# An antibody against the Smr domain of MutS2

The binder, an antibody Fv, covers two helical stretches and a neighboring loop on the Smr domain of endonuclease MutS2 from Fusobacterium nucleatum subsp. nucleatum. All structures and binding effects here are computed estimates that experiments would have to confirm.

Target: IDLRGKMVDEAVYELETYLDRATLNGYTEVYVIHGKGTGALREGILKYLKACKYVKEYRIGGHGEGGLGCTVVTLK

Starting design: VH: QVQLVQSGAEVKKPGASVKVSCKASGYTFTKYSMNWMRQAPGQGLEWMGWIIIRYPLTTYADKFQGRVTFTLDTSISTAYMELSRLRSDDTAVYYCARMSSRIPLIKDIKWGQGTLVTVSS VL: DVVMTQSPLSLPVTLGQPASISCRSSQSLVNENGNTWLHWYLQKPGQSPQLLIYLVSNRAWGVPDRFSGSGSGTDFTLKISRVEAEDVGVYYCMQSLAMPYTFGQGTKLEIK

Backbone model:
Amino acid sequence: IDLRGKMVDEAVYELETYLDRATLNGYTEVYVIHGKGTGALREGILKYLKACKYVKEYRIGGHGEGGLGCTVVTLK
Amino acid sequence: QVQLVQSGAEVKKPGASVKVSCKASGYTFTKYSMNWMRQAPGQGLEWMGWIIIRYPLTTYADKFQGRVTFTLDTSISTAYMELSRLRSDDTAVYYCARMSSRIPLIKDIKWGQGTLVTVSS
Amino acid sequence: DVVMTQSPLSLPVTLGQPASISCRSSQSLVNENGNTWLHWYLQKPGQSPQLLIYLVSNRAWGVPDRFSGSGSGTDFTLKISRVEAEDVGVYYCMQSLAMPYTFGQGTKLEIK
């Protein structure tokens, strides 16, 4: 999912909907593209993921995955 | 009709805490974020932080981190801001404001009437 | 923090004449999608702030078309084509791109 250019409140609403659908469709790992920007979007997404019921774990994207502009999410 | 009604003015001594309420009506409380600002007498506006009500998800401005807490009672559509360890320079009018960064909703900003908090010995 | 600097801080204007308020940010307010997160508020005497202009140039509900906003990047302008008595108050620019959200110092508009 690509959330670049969205502000935190909009992005978190869209991410919740996306993760719900991804869980129902049996995905185990998803990529959340948020960019680097001012950091506000990234920090808001990480705060949400920390408490999210669909999320087993998450990590910063590695080389070739978008780095600090992407978060890789493992679903339960 | 959209309304944000804040609790009445308060006088506090240094070291005390204050809890300001903001009761919302006329809209779906969980659809927007609630923001808190303050304005010292004769001064400009200062953002204290926000709460995205649905989750909830809070963000505090660094200046207030550790002294401010945002809470909710969704059963009565009310947001609260509590500021602890008050100092005389916390004397200000405190505002709640309904806001959203979702572009279709940005123009739907509404501010409460303000709550004067006076901190004096 | 993003510093918002307004000019002038005091603006006496003759009724019916134009007025212009300048706002400068310490960094670009443009996000990755090209939206510019700069807004204008008016605080009339004894009232809470009210939104006038959002995203540089869009008028909020009920705002007369004599109010217009312009600018790009870091430099922004609010214009009033013909000042009316009801326009008295303090005008603030505000950015909501970066946290903390920050306001300019305010420009006090008065009828002279």
């Amino acid at each position: 999912i690509d959330l670049r250019g969205k502000m935190v409140d909009e992005a978190v609403y869209e991410l919740e909907t996306y993760l719900d659908r991804a869980t129902l469709n049996g995905y185990t790992e998803v990529y959340v593209i948020h960019g680097k920007g001012t950091g506000a979007l990234r920090e808001g997404i990480l705060k949400y993921l920390k408490a999210c019921k669909y999320v087993k774990e998450y990590r910063i994207g590695g080389h070739g995955e978008g780095g600090l502009g992407c978060t890789v999410v493992t679903l339960k | 009709q959209v309304q944000l009604v804040q609790s009445g003015a308060e006088v506090k001594k240094p070291g005390a805490s204050v809890k300001v309420s903001c009761k919302a009506s006329g809209y779906t409380f969980t659809k927007y974020s609630m923001n808190w600002m303050r304005q010292a007498p004769g001064q400009g506006l200062e953002w204290m932080g926000w709460i995205i009500i649905r989750y909830p998800l809070t963000t505090y401005a660094d200046k207030f981190q550790g002294r401010v807490t945002f809470t909710l009672d969704t059963s009565i559509s009310t947001a609260y801001m509590e500021l602890s360890r008050l100092r005389s320079d916390d004397t200000a009018v405190y505002y709640c404001a309904r806001m959203s960064s979702r572009i279709p909703l940005i123009k739907d900003i509404k501010w409460g009437q303000g709550t004067l908090v006076t901190v004096s010995s | 923090d993003v510093v918002m600097t307004q000019s002038p801080l005091s603006l006496p204007v003759t009724l019916g004449q134009p007025a212009s308020i300048s706002c400068r940010s310490s960094q670009s307010l443009v996000n990755e999608n090209g939206n510019t997160w700069l807004h204008w508020y008016l605080q009339k005497p004894g009232q809470s702030p009210q939104l006038l202009i959002y995203l540089v140039s869009n008028r909020a509900w009920g705002v007369p078309d004599r109010f217009s906003g312009s600018g790009s990047g870091t430099d922004f302008t609010l214009k009033i084509s013909r000042v009316e008595a009801e326009d008295v108050g303090v005008y603030y620019c505000m950015q909501s791109l970066a946290m903390p959200y920050t306001f300019g110092q305010g420009t006090k508009l008065e009828i002279k």

Binder residues are marked HC (heavy chain) or LC (light chain), and unmarked residues belong to the target. Numbering is sequential along each chain.

Initially, CDR-H2 reaches from V8 and D9 across to E16, K47 and Y48. CDR-H3 meets M7, D9, E10 and Y13, while CDR-L1 meets the loop at R4 and G5. Each mutant is compared with the parent, the best design so far.

## The helix at K47 and the loop at G5 and M7

The first mutant combines HC T58E, where the backbone hydrogen-bonds to K47, with LC W37Y, where a framework tryptophan rests against M7. It scores slightly above the starting design and becomes the parent. Both contacts persist, although LC N33 loosens from G5. Glutamate may complement the lysine's charge, but either mutation could be responsible.

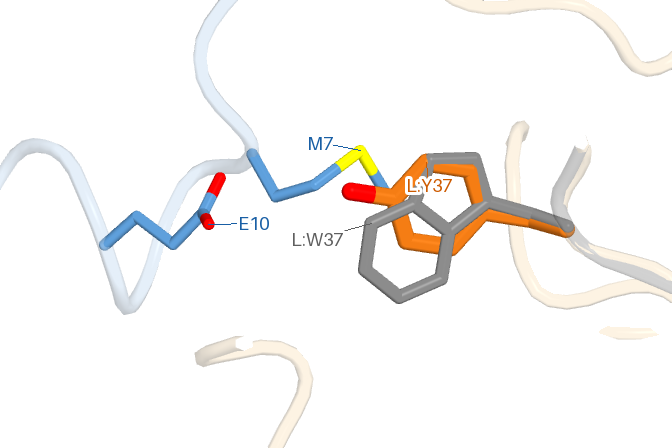
LC W37Y near M7 and E10, with the old binder overlaid on the new pose, the old side chain gray, the new orange and target residues blue. Here and below, any dashes link polar atoms that lie close in one sampled model; the discussion ignores those that don't recur across predictions.

HC E58T restores threonine at the K47 contact, while LC L97F replaces a CDR-L3 leucine that grazes M7. The mutant scores level with the parent, which stays. The backbone bond survives, as expected for a contact needing no particular side chain, and phenylalanine still only grazes M7.

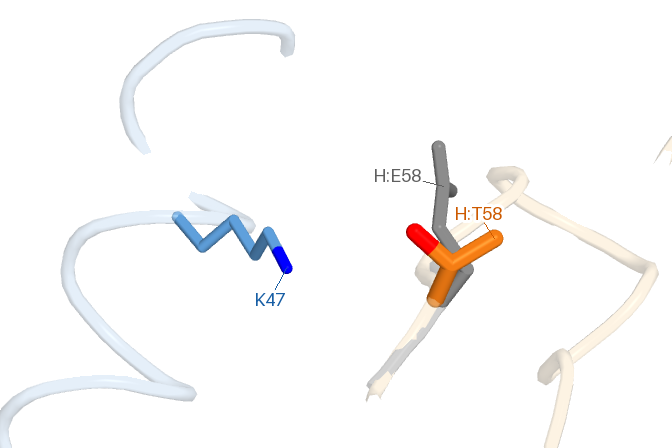
HC E58T beside K47.

LC E32S shortens a CDR-L1 glutamate that lies against G5 and hydrogen-bonds to its backbone. Predicted binding is essentially unchanged, and the mutation is dropped. Serine hardly reaches G5, but gains elsewhere, including a salt bridge from HC E58 to K47, may compensate.

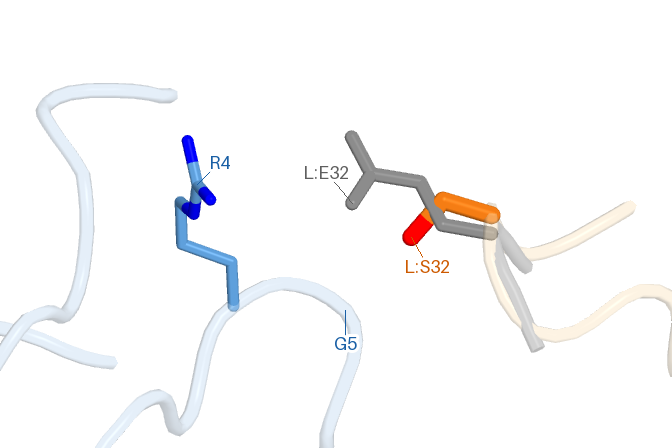
LC E32S beside R4 and G5.

LC L97M puts a flexible chain in place of the leucine skimming M7. The calculation has no clear preference, so leucine stays. Methionine brushes M7, T38 and A40, apparently too lightly to matter.

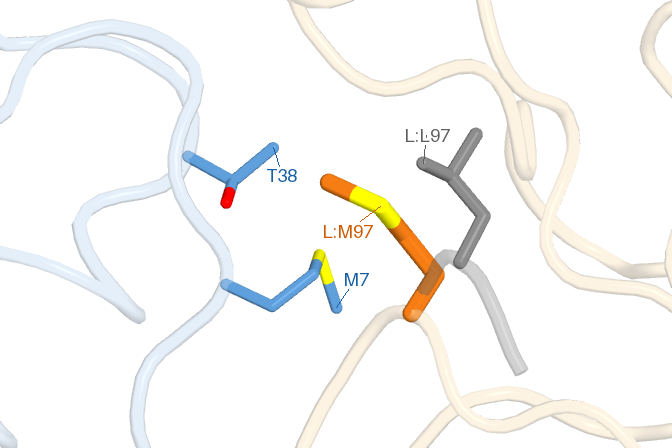
LC L97M near M7 and T38.

## The helical face and its flanking loop

HC L57Y alters a CDR-H2 leucine lying against K47 and Y48, and HC R102M replaces a CDR-H3 arginine against D9, E10 and Y13. The pair is predicted to weaken binding and is discarded. No reliable pose emerges, so crowding by tyrosine and loss of charge beside the acidic residues are only possibilities.

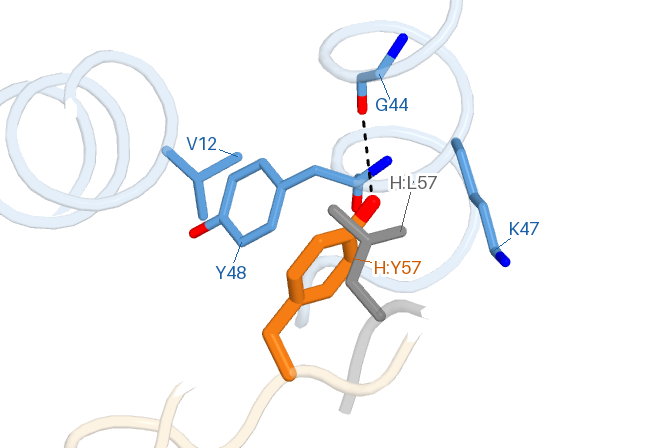
HC L57Y among V12, G44, K47 and Y48.

LC E32S and LC L97F now come together, changing the G5 hydrogen-bond partner and the leucine near M7. This mutant scores below the parent, although each mutation appeared earlier in a neutral mutant. Its placement is too uncertain for contacts to explain why.

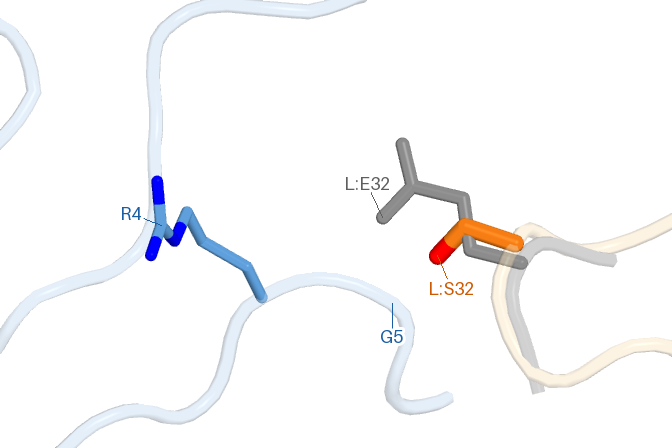
LC E32S near R4 and G5.

HC W50H shrinks a CDR-H2 ring that covers V8 and D9, while LC E32Q removes the charge beside G5. The result is roughly a tie, and the parent stands. Glutamine keeps the G5 contacts, suggesting that they need no charge. Histidine makes no lasting contact, a loss perhaps offset as HC E58 forms a salt bridge with K47.

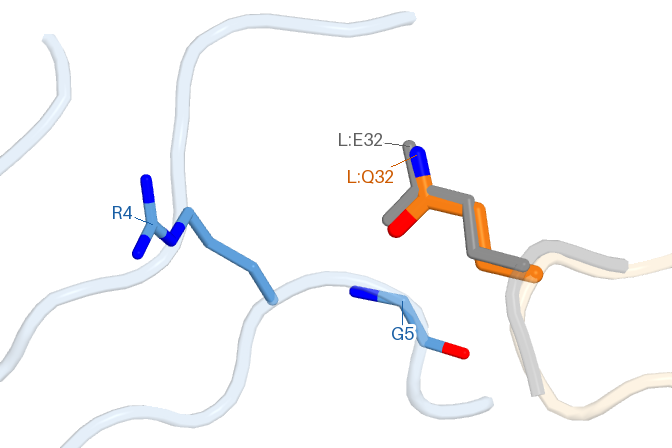
LC E32Q beside R4 and G5.

LC E32Y replaces the same G5 partner, and LC N33G removes a side chain that skims G5 and E10. The calculation disfavors the pair. Tyrosine lies against R4 and G5 without the hydrogen bond. Serine lost that bond harmlessly, so ring bulk or glycine's flexibility may contribute here.

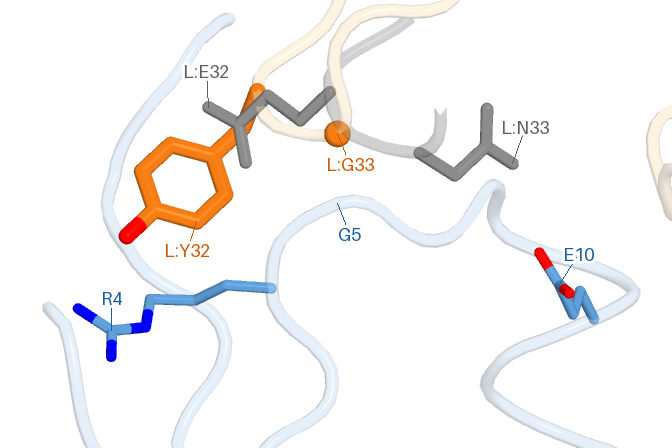
LC E32Y and LC N33G near R4, G5 and E10.

## M7 and the acidic patch

LC Y37N trades the ring resting on M7 for a small amide. It scores far below the parent. No dependable pose is available, but tryptophan and tyrosine both serve here, suggesting that methionine needs a broad aromatic partner.

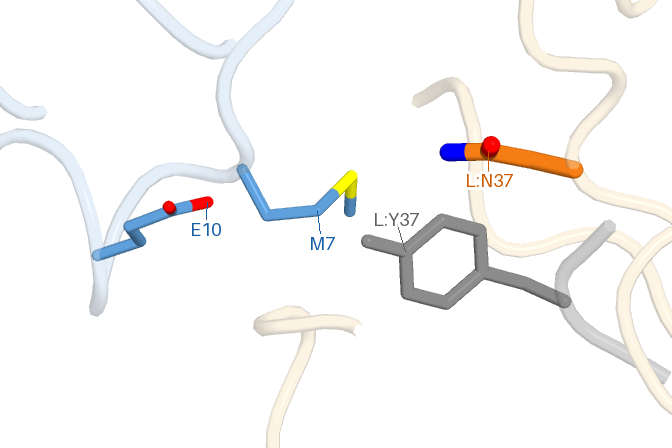
LC Y37N near M7 and E10.

HC S101N changes a CDR-H3 serine that touches M7 and bonds to D9 through its own backbone. Predicted binding hardly moves, and serine is retained. Asparagine preserves both contacts, probably because the hydrogen bond depends mainly on backbone position.

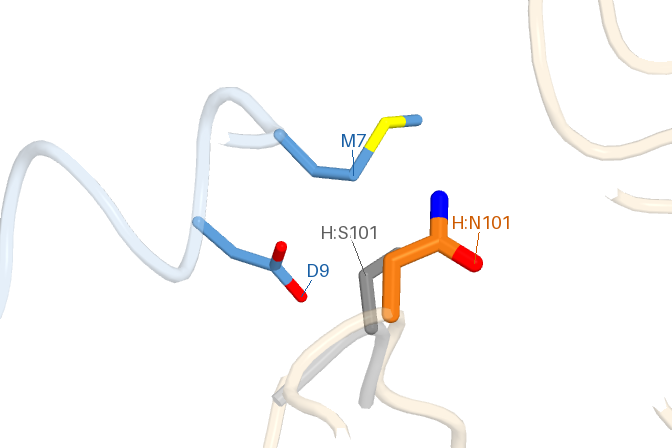
HC S101N beside M7 and D9.

HC R102F replaces the arginine spanning D9, E10 and Y13, and HC I103N replaces an isoleucine just reaching E10. Together they are strongly disfavored by the calculation. The complex cannot be placed reliably. Lost charge complementarity is again plausible, though the isoleucine might also support the loop.

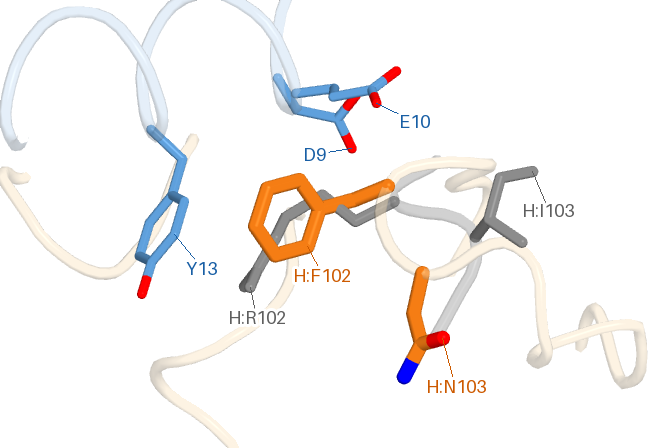
HC R102F and HC I103N near D9, E10 and Y13.

## The surface between V8 and K47

HC T59W enlarges a CDR-H2 threonine that has no consistent target contact. It is predicted to strengthen binding greatly, and this mutant becomes the parent. Tryptophan lies against V8 and K47, while HC R54 gains contact with Y13. The broad ring probably bridges the helices, covering valine and the hydrocarbon part of lysine.

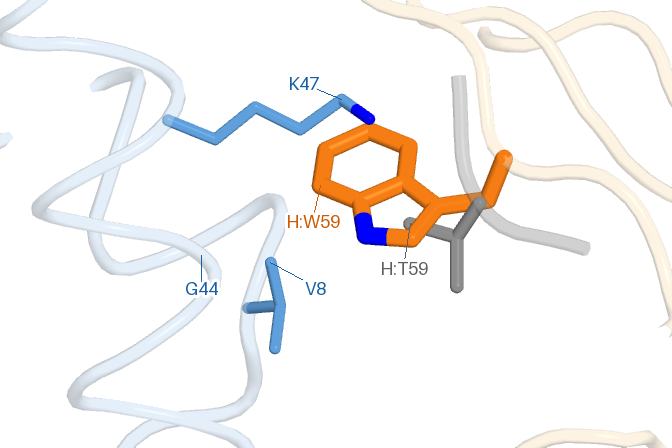
HC T59W among V8, G44 and K47.

## The stretch from G5 to Y13

HC E58T revisits the backbone contact with K47, alongside LC N31E, which replaces a CDR-L1 asparagine hydrogen-bonded to the G5 backbone. The mutant scores far below the new parent. Both positions keep their bonds, but LC E32 loses its bond to G5, and packing is lost between HC L57 and K47 and between HC R102 and Y13. Since HC E58T appeared in a neutral mutant, repulsion between adjacent LC glutamates is a reasonable but unisolated suspect.

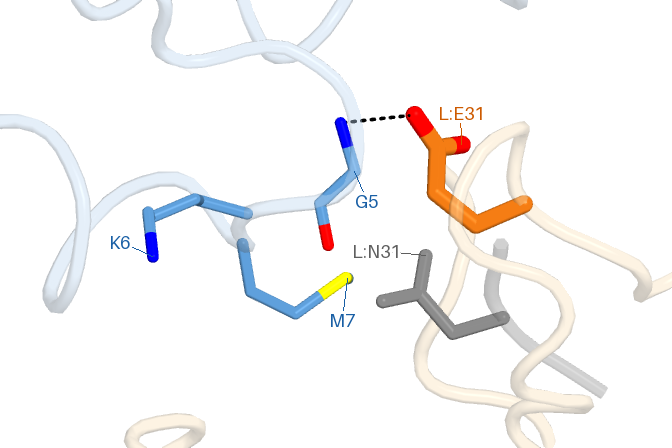
LC N31E near G5, K6 and M7.

HC R102H changes only the arginine, which in this parent contacts E10 and Y13. Binding is predicted to weaken. Histidine retains E10 but loses Y13, as does HC R54. Shorter and mostly uncharged, it probably suits this acidic patch less well, consistent with the methionine and phenylalanine mutants.

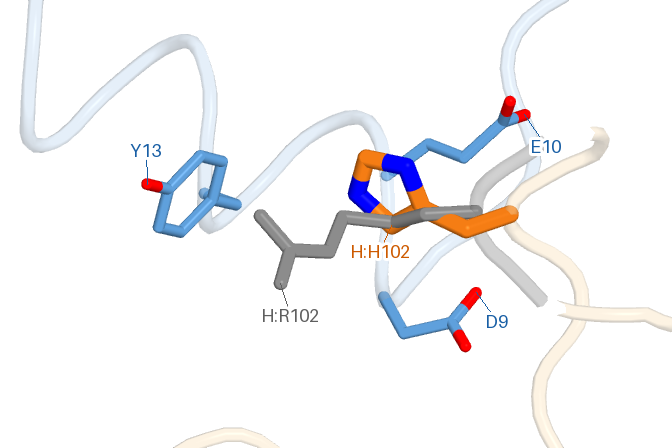
HC R102H near D9, E10 and Y13.

In CDR-L3, LC S96V replaces a serine that grazes M7, and LC L97W replaces the leucine now resting against it. The calculation favors the pair, and both are kept. Each new residue touches M7 only lightly, so the contacts do not explain the gain, and neither can take sole credit.

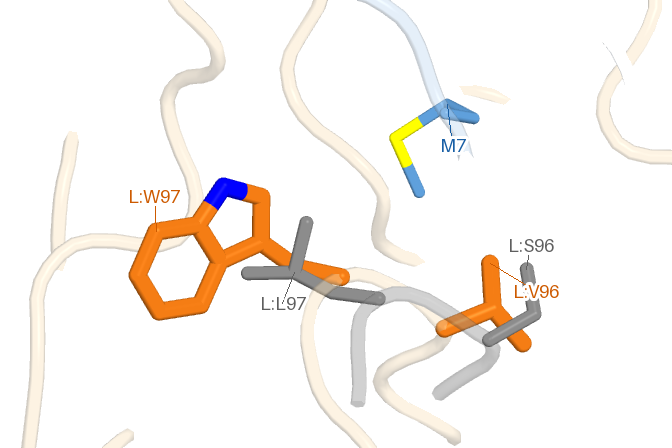
LC S96V and LC L97W beside M7.

## The whole interface

The best design carries HC T58E, HC T59W, LC W37Y, LC S96V and LC L97W. It scores far above the start, with moderate confidence in its modelled interface.

Final design: VH: QVQLVQSGAEVKKPGASVKVSCKASGYTFTKYSMNWMRQAPGQGLEWMGWIIIRYPLEWYADKFQGRVTFTLDTSISTAYMELSRLRSDDTAVYYCARMSSRIPLIKDIKWGQGTLVTVSS VL: DVVMTQSPLSLPVTLGQPASISCRSSQSLVNENGNTYLHWYLQKPGQSPQLLIYLVSNRAWGVPDRFSGSGSGTDFTLKISRVEAEDVGVYYCMQVWAMPYTFGQGTKLEIK

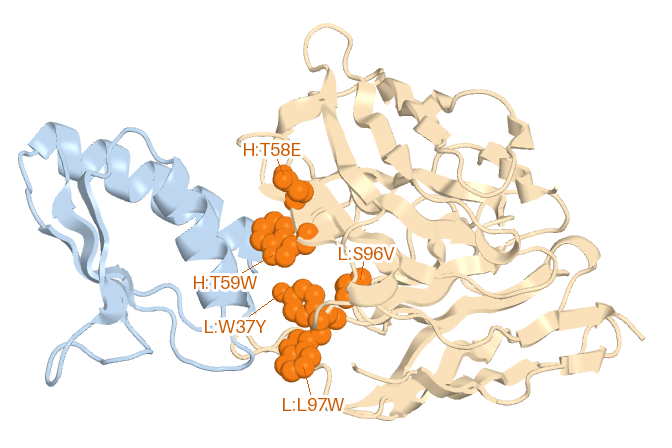
The final complex, with the target pale blue, the binder pale orange and side chains that differ from the start as orange spheres.

The predictions favor a large aromatic at HC 59 spanning V8, G44 and K47, an aromatic at LC 37 against M7, and a long, positive arginine at HC 102 over D9, E10 and Y13. Around these, the favored design keeps HC R54 and HC Y55 bonded to E16, HC L57 against V12, K47 and Y48, and backbone bonds from HC 58 to K47 and HC 101 to D9. It also keeps neutral LC N31 at G5 and pairs hydrophobic LC V96 with LC W97.

The calculations argue against a small polar residue at LC 37 or replacing HC R102. With less certainty, they discourage adjacent glutamates at LC 31 and LC 32, or tyrosine and glycine at LC 32 and LC 33. Even mutations that seem harmless in separate mutants need checking together.